Designing a minibinder against a Tsi6 domain-containing protein

A phenylalanine set in a loop is the most distinctive residue of this site, offering an aromatic ring among polar and charged neighbours. It belongs to the target, a Tsi6 domain-containing protein from Pseudomonadota.

The target sequence, possibly one domain of the protein: MKSIDAVQRALALARTRAGKTPGFPLYASCVAQLEYLLSNLDGSVPVDRPKLRTFTIGHYAVREFEESDEELARALKDAYLIASKLADGVKVT

The starting minibinder, 84 residues long: MTVEEAARRLERAWEEVKGKASPSIRRYMDQALRKAREYLASSPDGKASPETKKVLLAALEMMMNPFPDDPELKEIYNAVKAAQ

A model of the two together, with the target as the first chain:
Amino acid sequence: MKSIDAVQRALALARTRAGKTPGFPLYASCVAQLEYLLSNLDGSVPVDRPKLRTFTIGHYAVREFEESDEELARALKDAYLIASKLADGVKVT
Amino acid sequence: MTVEEAARRLERAWEEVKGKASPSIRRYMDQALRKAREYLASSPDGKASPETKKVLLAALEMMMNPFPDDPELKEIYNAVKAAQ
């Protein structure tokens, strides 16, 4: 499971960061977006394409974390690509 | 080391790297350090409230993300965590 594993990895990292630095809004935003994306991939919630199109995790990866948290940035970029494919109706694997 | 000394050392370490931090991270760190200073200034014996310790530990975790093995940051972290 390539796509769901990538989203689960990103979610685990974001949750760890949010737990260690509570009150930084970008970590909480990552967790919320990744939880929603995971619910699309595991089939528990129908895909809402406009919602996925408003995702900011790709922007956070490039603008906020690329230099300060490369591991999180890479995981968010991978998850963002998956969200973008779902928003466009493209199959994910 | 005291929590006041730990906060000063953390602030010095932050000043060295903050130019490379994003605006959001810089805002968070600067606010956290200012809040810690204000809390400590209101303490009659320099001891940290649980709120002060929480703020400092969260800031230390953010600084340690790019430097997880930095021995100075670890020393500061352990001192804050152990403080009474």

All structures and outcomes here come from comparing predicted interfaces, and none is measured. At the start, the binder's second and third helices meet the target loop carrying Thr21 and Phe24, while binder Ser22 hydrogen-bonds to target Glu64. Each round makes one change to the baseline, the best binder so far.

1. What happens with alanine in place of Ile25, in the binder's second helix? The modelled interface deteriorates sharply. Isoleucine rests against target Phe24, whereas the alanine variant cannot be placed reliably on the target. A lone methyl group probably leaves too much of the ring uncovered. Ile25 stays.

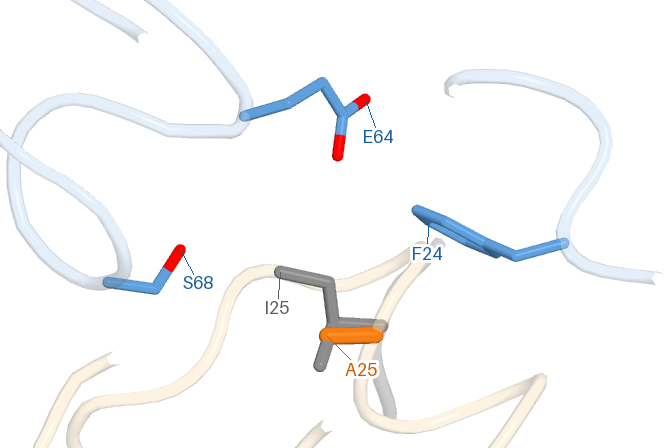
Alanine (orange) in place of Ile25 (gray), overlaid on the earlier pose, with target Phe24, Glu64 and Ser68 in blue. Here and below, any dashes link polar atoms that lie close in one sampled model; only those that persist from model to model count as bonds in the text.

2. How does aspartate in place of Met62, in the binder's third helix, fare? It is expected to reduce affinity greatly and is dropped. Methionine lies against target Thr21, Phe24 and Tyr27, and with aspartate no dependable binding arrangement emerges. A short carboxylate would probably shed water here without gaining a compensating partner.

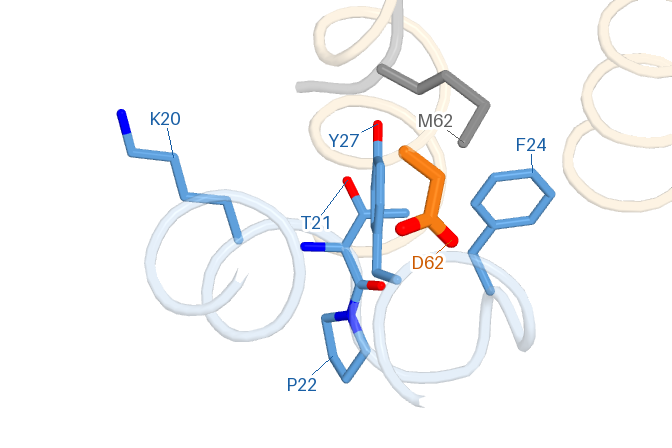
Aspartate in place of Met62, overlaid on the earlier pose, with target Thr21, Phe24 and Tyr27.

3. What about lysine in place of the binder's Met62? The modelled interface deteriorates severely, so methionine remains. Its fit against target Thr21, Phe24 and Tyr27 gives way to an uncertain placement of the binder. Lysine is similarly long and flexible, which suggests that its charged tip is what suits these rings poorly.

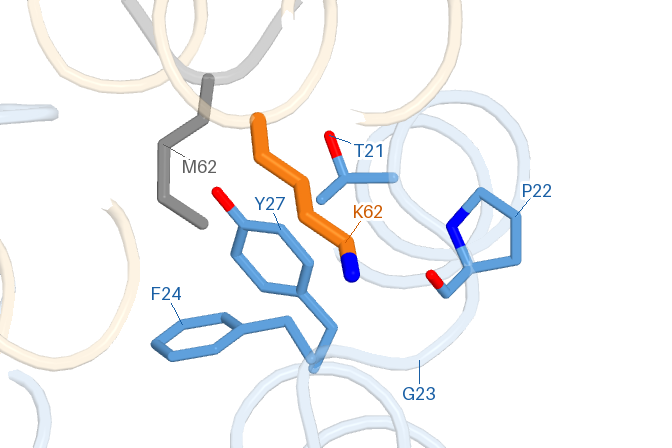
Lysine in place of Met62, overlaid on the earlier pose, with target Thr21, Phe24 and Tyr27.

4. What follows from isoleucine in place of Asn65, in the binder's third helix? Predicted affinity falls steeply, and the baseline stands. Asparagine touches target Arg17 and hydrogen-bonds to target Tyr27, while the variant's position is unresolved. Isoleucine is close in size but has no polar side-chain group, so losing that bond is a plausible cause.

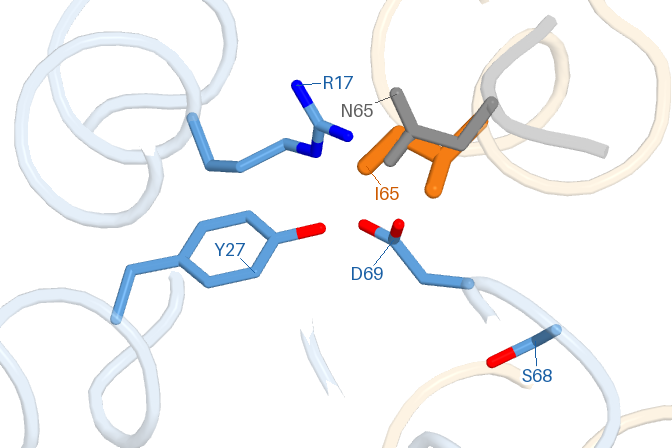
Isoleucine in place of Asn65, overlaid on the earlier pose, with target Arg17 and Tyr27.

5. How does the binder respond to arginine in place of Met62? Its modelled interface deteriorates greatly, and the change is discarded. No trustworthy arrangement replaces methionine's contacts with target Thr21, Phe24 and Tyr27. Arginine can stack on aromatic rings, but its broad, charged end seems hard to accommodate here.

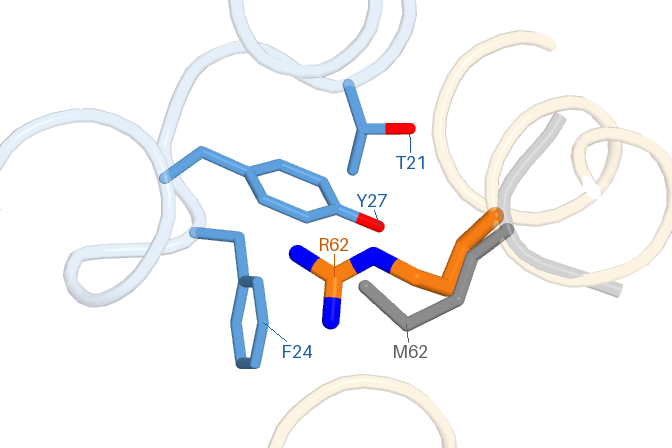
Arginine in place of Met62, overlaid on the earlier pose, with target Thr21, Phe24 and Tyr27.

6. What is the effect of serine in place of Tyr28, in the binder's second helix? A large reduction in affinity is expected, so tyrosine stays. Its ring covers target Thr21 and Phe24, and with serine the docking becomes uncertain. Serine retains a hydroxyl, which suggests that the ring's surface and reach matter.

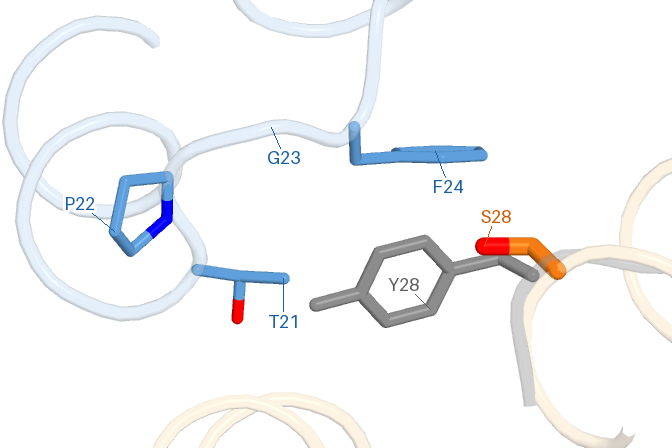
Serine in place of Tyr28, overlaid on the earlier pose, with target Thr21 and Phe24.

7. What does tryptophan in place of the binder's Met62 do? The modelled interface deteriorates sharply, leaving the baseline as it is. Methionine nestles among target Thr21, Phe24 and Tyr27, but the variant finds no convincing fit. Hydrophobicity alone appears insufficient, since a rigid double ring cannot bend into a space as methionine can.

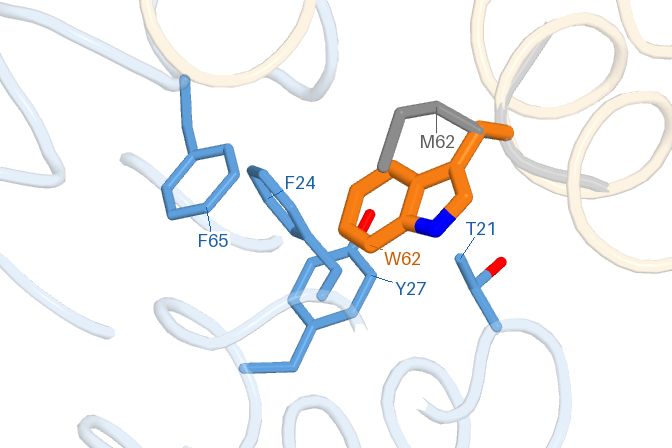
Tryptophan in place of Met62, overlaid on the earlier pose, with target Phe24, Tyr27 and Phe65.

8. How does alanine in place of Pro66, in the binder's third helix, fare? The modelled interface improves greatly, and Ala66 enters the baseline. Both residues touch target Ser68, but alanine adds a hydrogen bond between the two backbones. Proline lacks an amide hydrogen and constrains a helix, so replacing it probably frees the main chain to pair with the target loop.

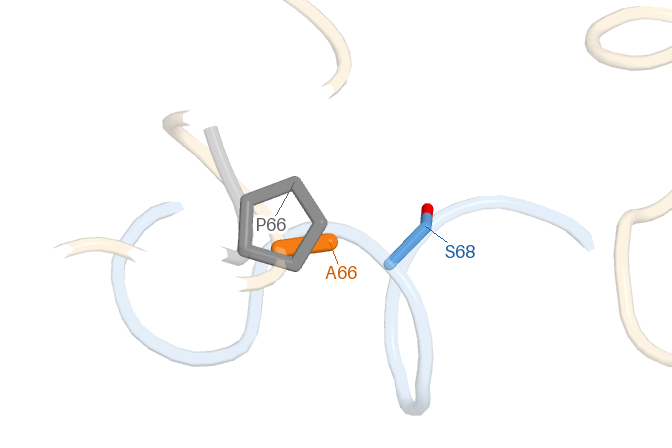
Alanine in place of Pro66, with target Ser68.

9. What happens with leucine in place of Ala58, in the binder's third helix? It is expected to reduce affinity steeply and is set aside. Alanine sits against target Thr21 and hydrogen-bonds to it through the binder's backbone, whereas the leucine variant has no reliable placement. The larger side chain probably prevents so close an approach.

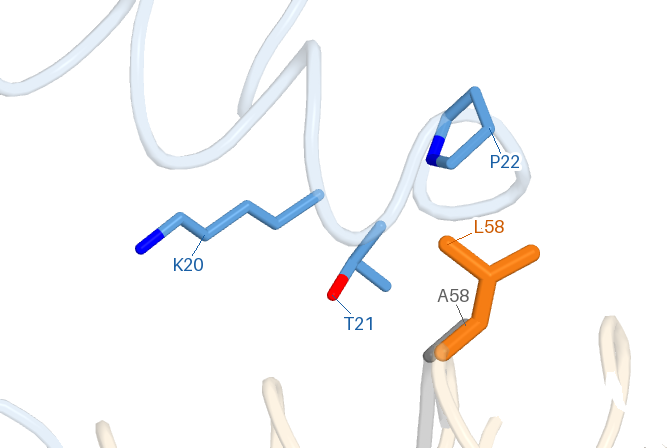
Leucine in place of Ala58, overlaid on the earlier pose, with target Lys20, Thr21 and Pro22.

10. What comes of tryptophan in place of Glu61, also in the binder's third helix? The modelled interface deteriorates severely, and the baseline holds. Glutamate lies along target Lys20 and forms a salt bridge with it, while tryptophan leaves the complex poorly defined. Lost polar pairing, added bulk or both could be responsible.

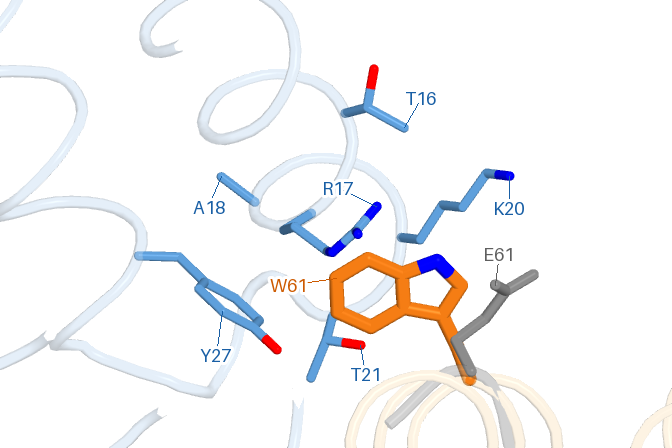
Tryptophan in place of Glu61, overlaid on the earlier pose, with target Arg17, Lys20 and Thr21.

11. What about asparagine in place of the binder's Glu61? This is expected to enhance affinity, and Asn61 is carried forward. Asparagine still touches target Lys20 but trades the salt bridge for a hydrogen bond to that residue's backbone. Binder Tyr28 also gains a hydrogen bond to the backbone of target Pro22. Bonds to the main chain may locate the binder more precisely than pairing with a flexible lysine tip.

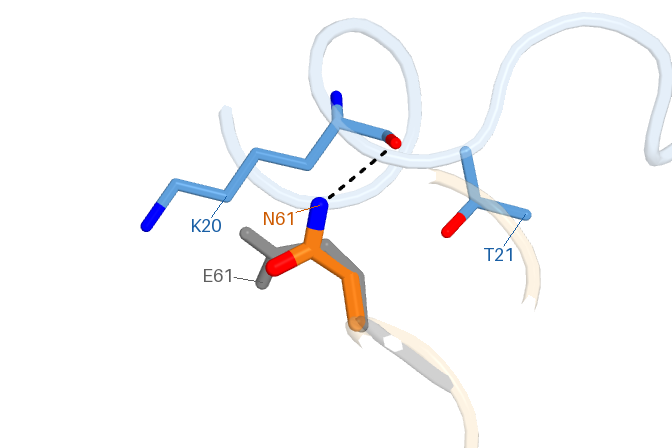
Asparagine in place of Glu61, with target Lys20 and Thr21.

12. How does glutamine in place of the binder's Asn61 compare? The modelled interface deteriorates greatly, so asparagine stays. The baseline bonds to the backbone of target Lys20, but the variant's arrangement is too uncertain to interpret. Glutamine carries the same amide one carbon farther out, suggesting that this bond depends on exact reach.

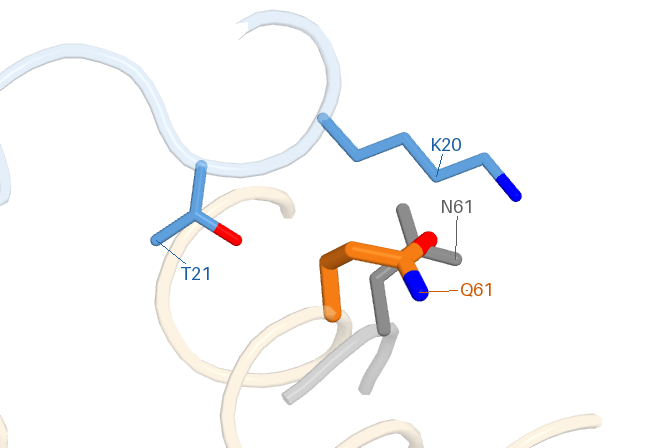
Glutamine in place of Asn61, with target Lys20 and Thr21.

13. What does isoleucine in place of the binder's Asn65 do on the present baseline? Again a large reduction in affinity is predicted, and the change is dropped. Isoleucine keeps asparagine's contacts with target Arg17 and Asp69 but loses the hydrogen bond to target Tyr27. Although binder Met62 gains contact with target Thr21, binder Ala58 loses its hold there, and binder Ala66 loses its backbone bond to target Ser68. Asn65 may therefore help position the whole helix.

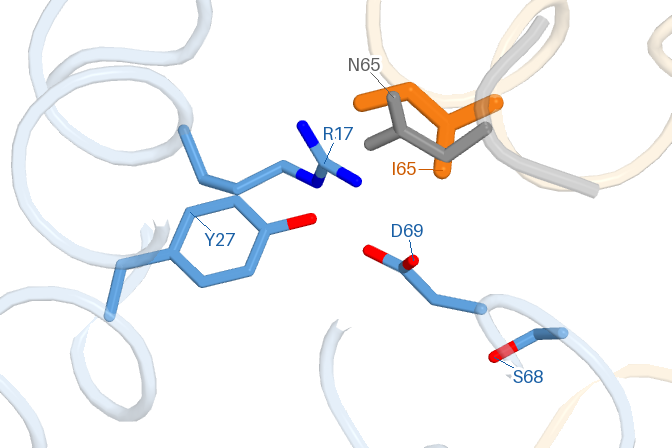
Isoleucine in place of Asn65, with target Arg17, Tyr27, Ser68 and Asp69.

14. What results from tyrosine in place of the binder's Asn61? The modelled interface deteriorates, and Asn61 remains. Tyrosine touches target Lys20 and Arg17 and hydrogen-bonds to the latter, but gives up the bond to the Lys20 backbone. Binder Tyr28 loses its links to target Pro22 and Gly23, and binder Asn65 its bond to target Tyr27. The new contacts apparently cannot repay these losses. Glutamine is smaller yet fares worse, so size alone does not explain this position.

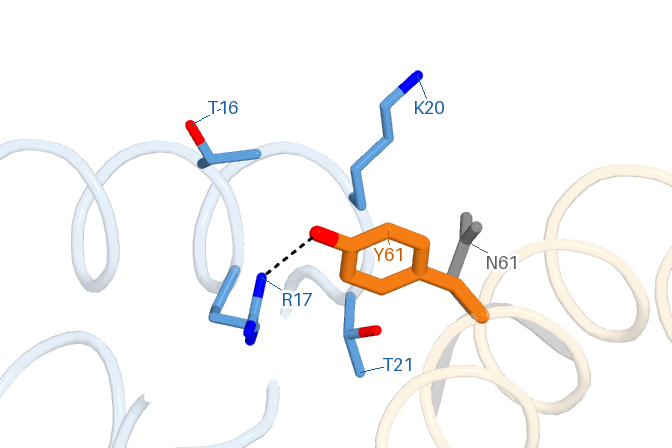
Tyrosine in place of Asn61, with target Arg17 and Lys20.

15. How does isoleucine in place of Ala48, in a binder loop, fare? The modelled interface is essentially unchanged, and the baseline keeps alanine. Neither residue makes lasting contact with the target, so the added hydrophobic surface presumably has nothing there to meet.

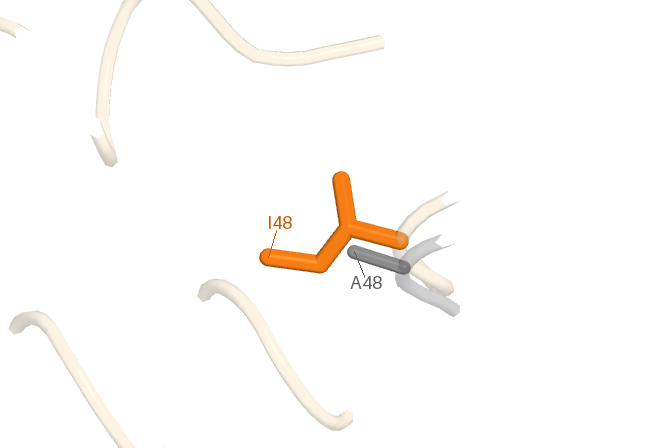
Isoleucine in place of Ala48, with no target residue close enough to draw.

16. What is the effect of valine in place of the binder's Ile25? It is expected to reduce affinity greatly, so isoleucine is retained. Where isoleucine presses against target Phe24, valine only grazes that ring and target Glu64 and Ser68. Binder Asn65 also loses its bond to target Tyr27. Together with the alanine result, this suggests that the position needs isoleucine's full reach.

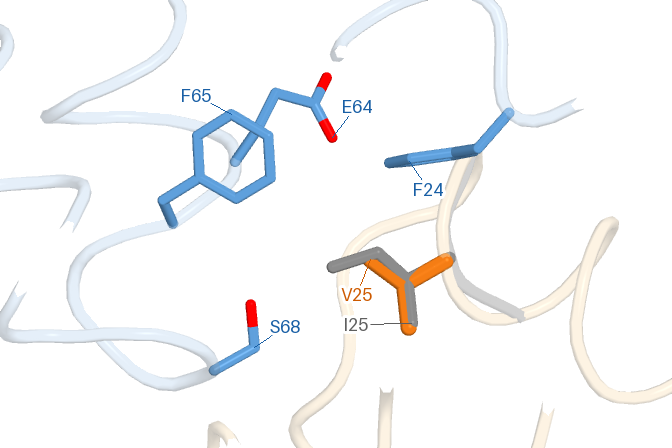
Valine in place of Ile25, with target Phe24, Glu64, Phe65 and Ser68.

17. What follows from aspartate in place of the binder's Tyr28? The modelled interface deteriorates sharply, and the baseline stands. Tyrosine now spans target Thr21, Gly23 and Phe24 and bonds to the backbone of target Pro22, while the variant cannot be docked with any certainty. Like serine, aspartate is probably too short and polar to cover this loop.

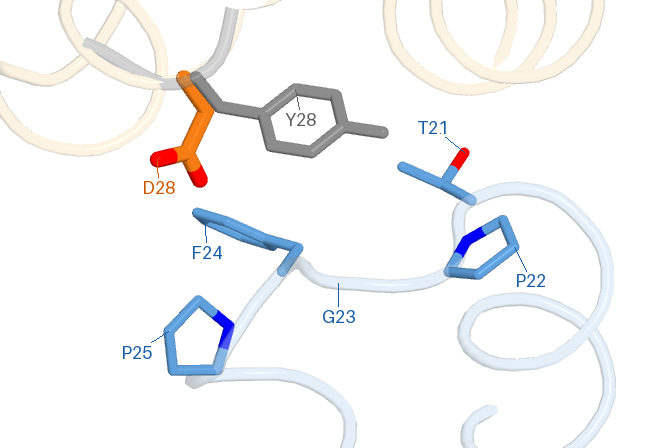
Aspartate in place of Tyr28, overlaid on the earlier pose, with target Thr21, Pro22, Gly23 and Phe24.

18. What happens with phenylalanine in place of Ala21, in the loop after the binder's first helix? The modelled interface improves, and Phe21 joins the baseline. Alanine has no consistent contact with the target, whereas the ring reaches target Ser68. The binder's own Lys20 also comes to lie against target Glu67 and hydrogen-bonds to its backbone. The gain plausibly comes from widening the interface along this target loop.

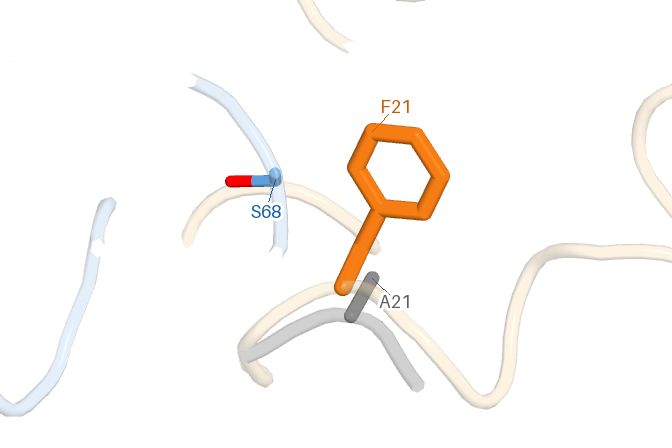
Phenylalanine in place of Ala21, with target Ser68.

19. How does asparagine in place of Ser24, in the binder's second helix, compare? Predicted affinity stays about level, and serine is kept. In this baseline serine touches only target Phe24. Asparagine also reaches target Leu26 and Glu64 and hydrogen-bonds to the latter. The contacts do not explain why these additions bring no clear benefit.

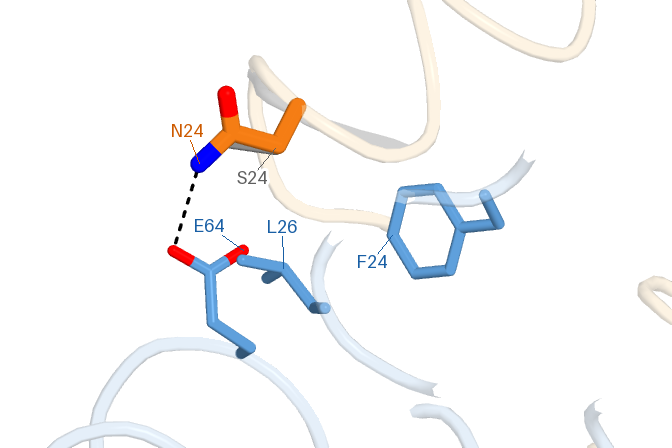
Asparagine in place of Ser24, with target Phe24, Leu26 and Glu64.

The best design overall comes from round 18, with phenylalanine in place of Ala21, asparagine in place of Glu61 and alanine in place of Pro66. Its interface is predicted with confidence and is greatly improved over the start.

Its sequence: MTVEEAARRLERAWEEVKGKFSPSIRRYMDQALRKAREYLASSPDGKASPETKKVLLAALNMMMNAFPDDPELKEIYNAVKAAQ

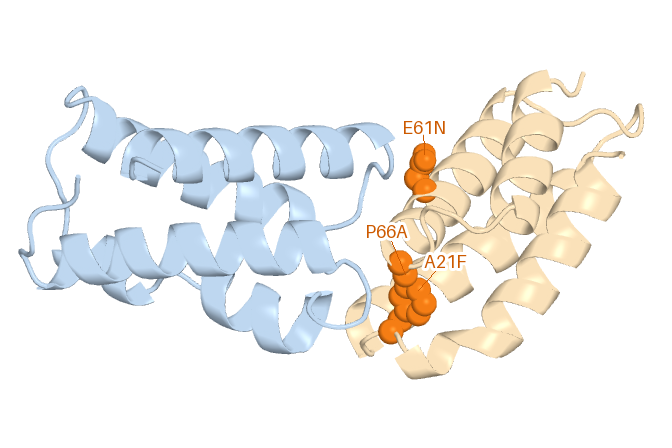
The whole final complex, with the target pale blue, the binder pale orange and the side chains that differ from the start as orange spheres.

The predictions favor a binder that surrounds target Phe24 with closely fitting, largely nonpolar side chains: isoleucine at binder position 25, tyrosine at 28 and flexible methionine at 62. Around this core they favor small residues and well-placed hydrogen bonds. Binder Ala58 and Ala66 bring their backbones to target Thr21 and Ser68, while binder Asn61 and Asn65 offer short amides to the target's Lys20 backbone and Tyr27. At the edge, phenylalanine at binder position 21 extends the contact with target Ser68.

On the same predicted evidence, a binder should avoid shorter side chains at 25 and 28, charge or a bulky ring at 62, a large residue such as leucine at 58, and proline at 66. It should also keep asparagine rather than a longer side chain at 61, and preserve the hydrogen-bonding amide at 65.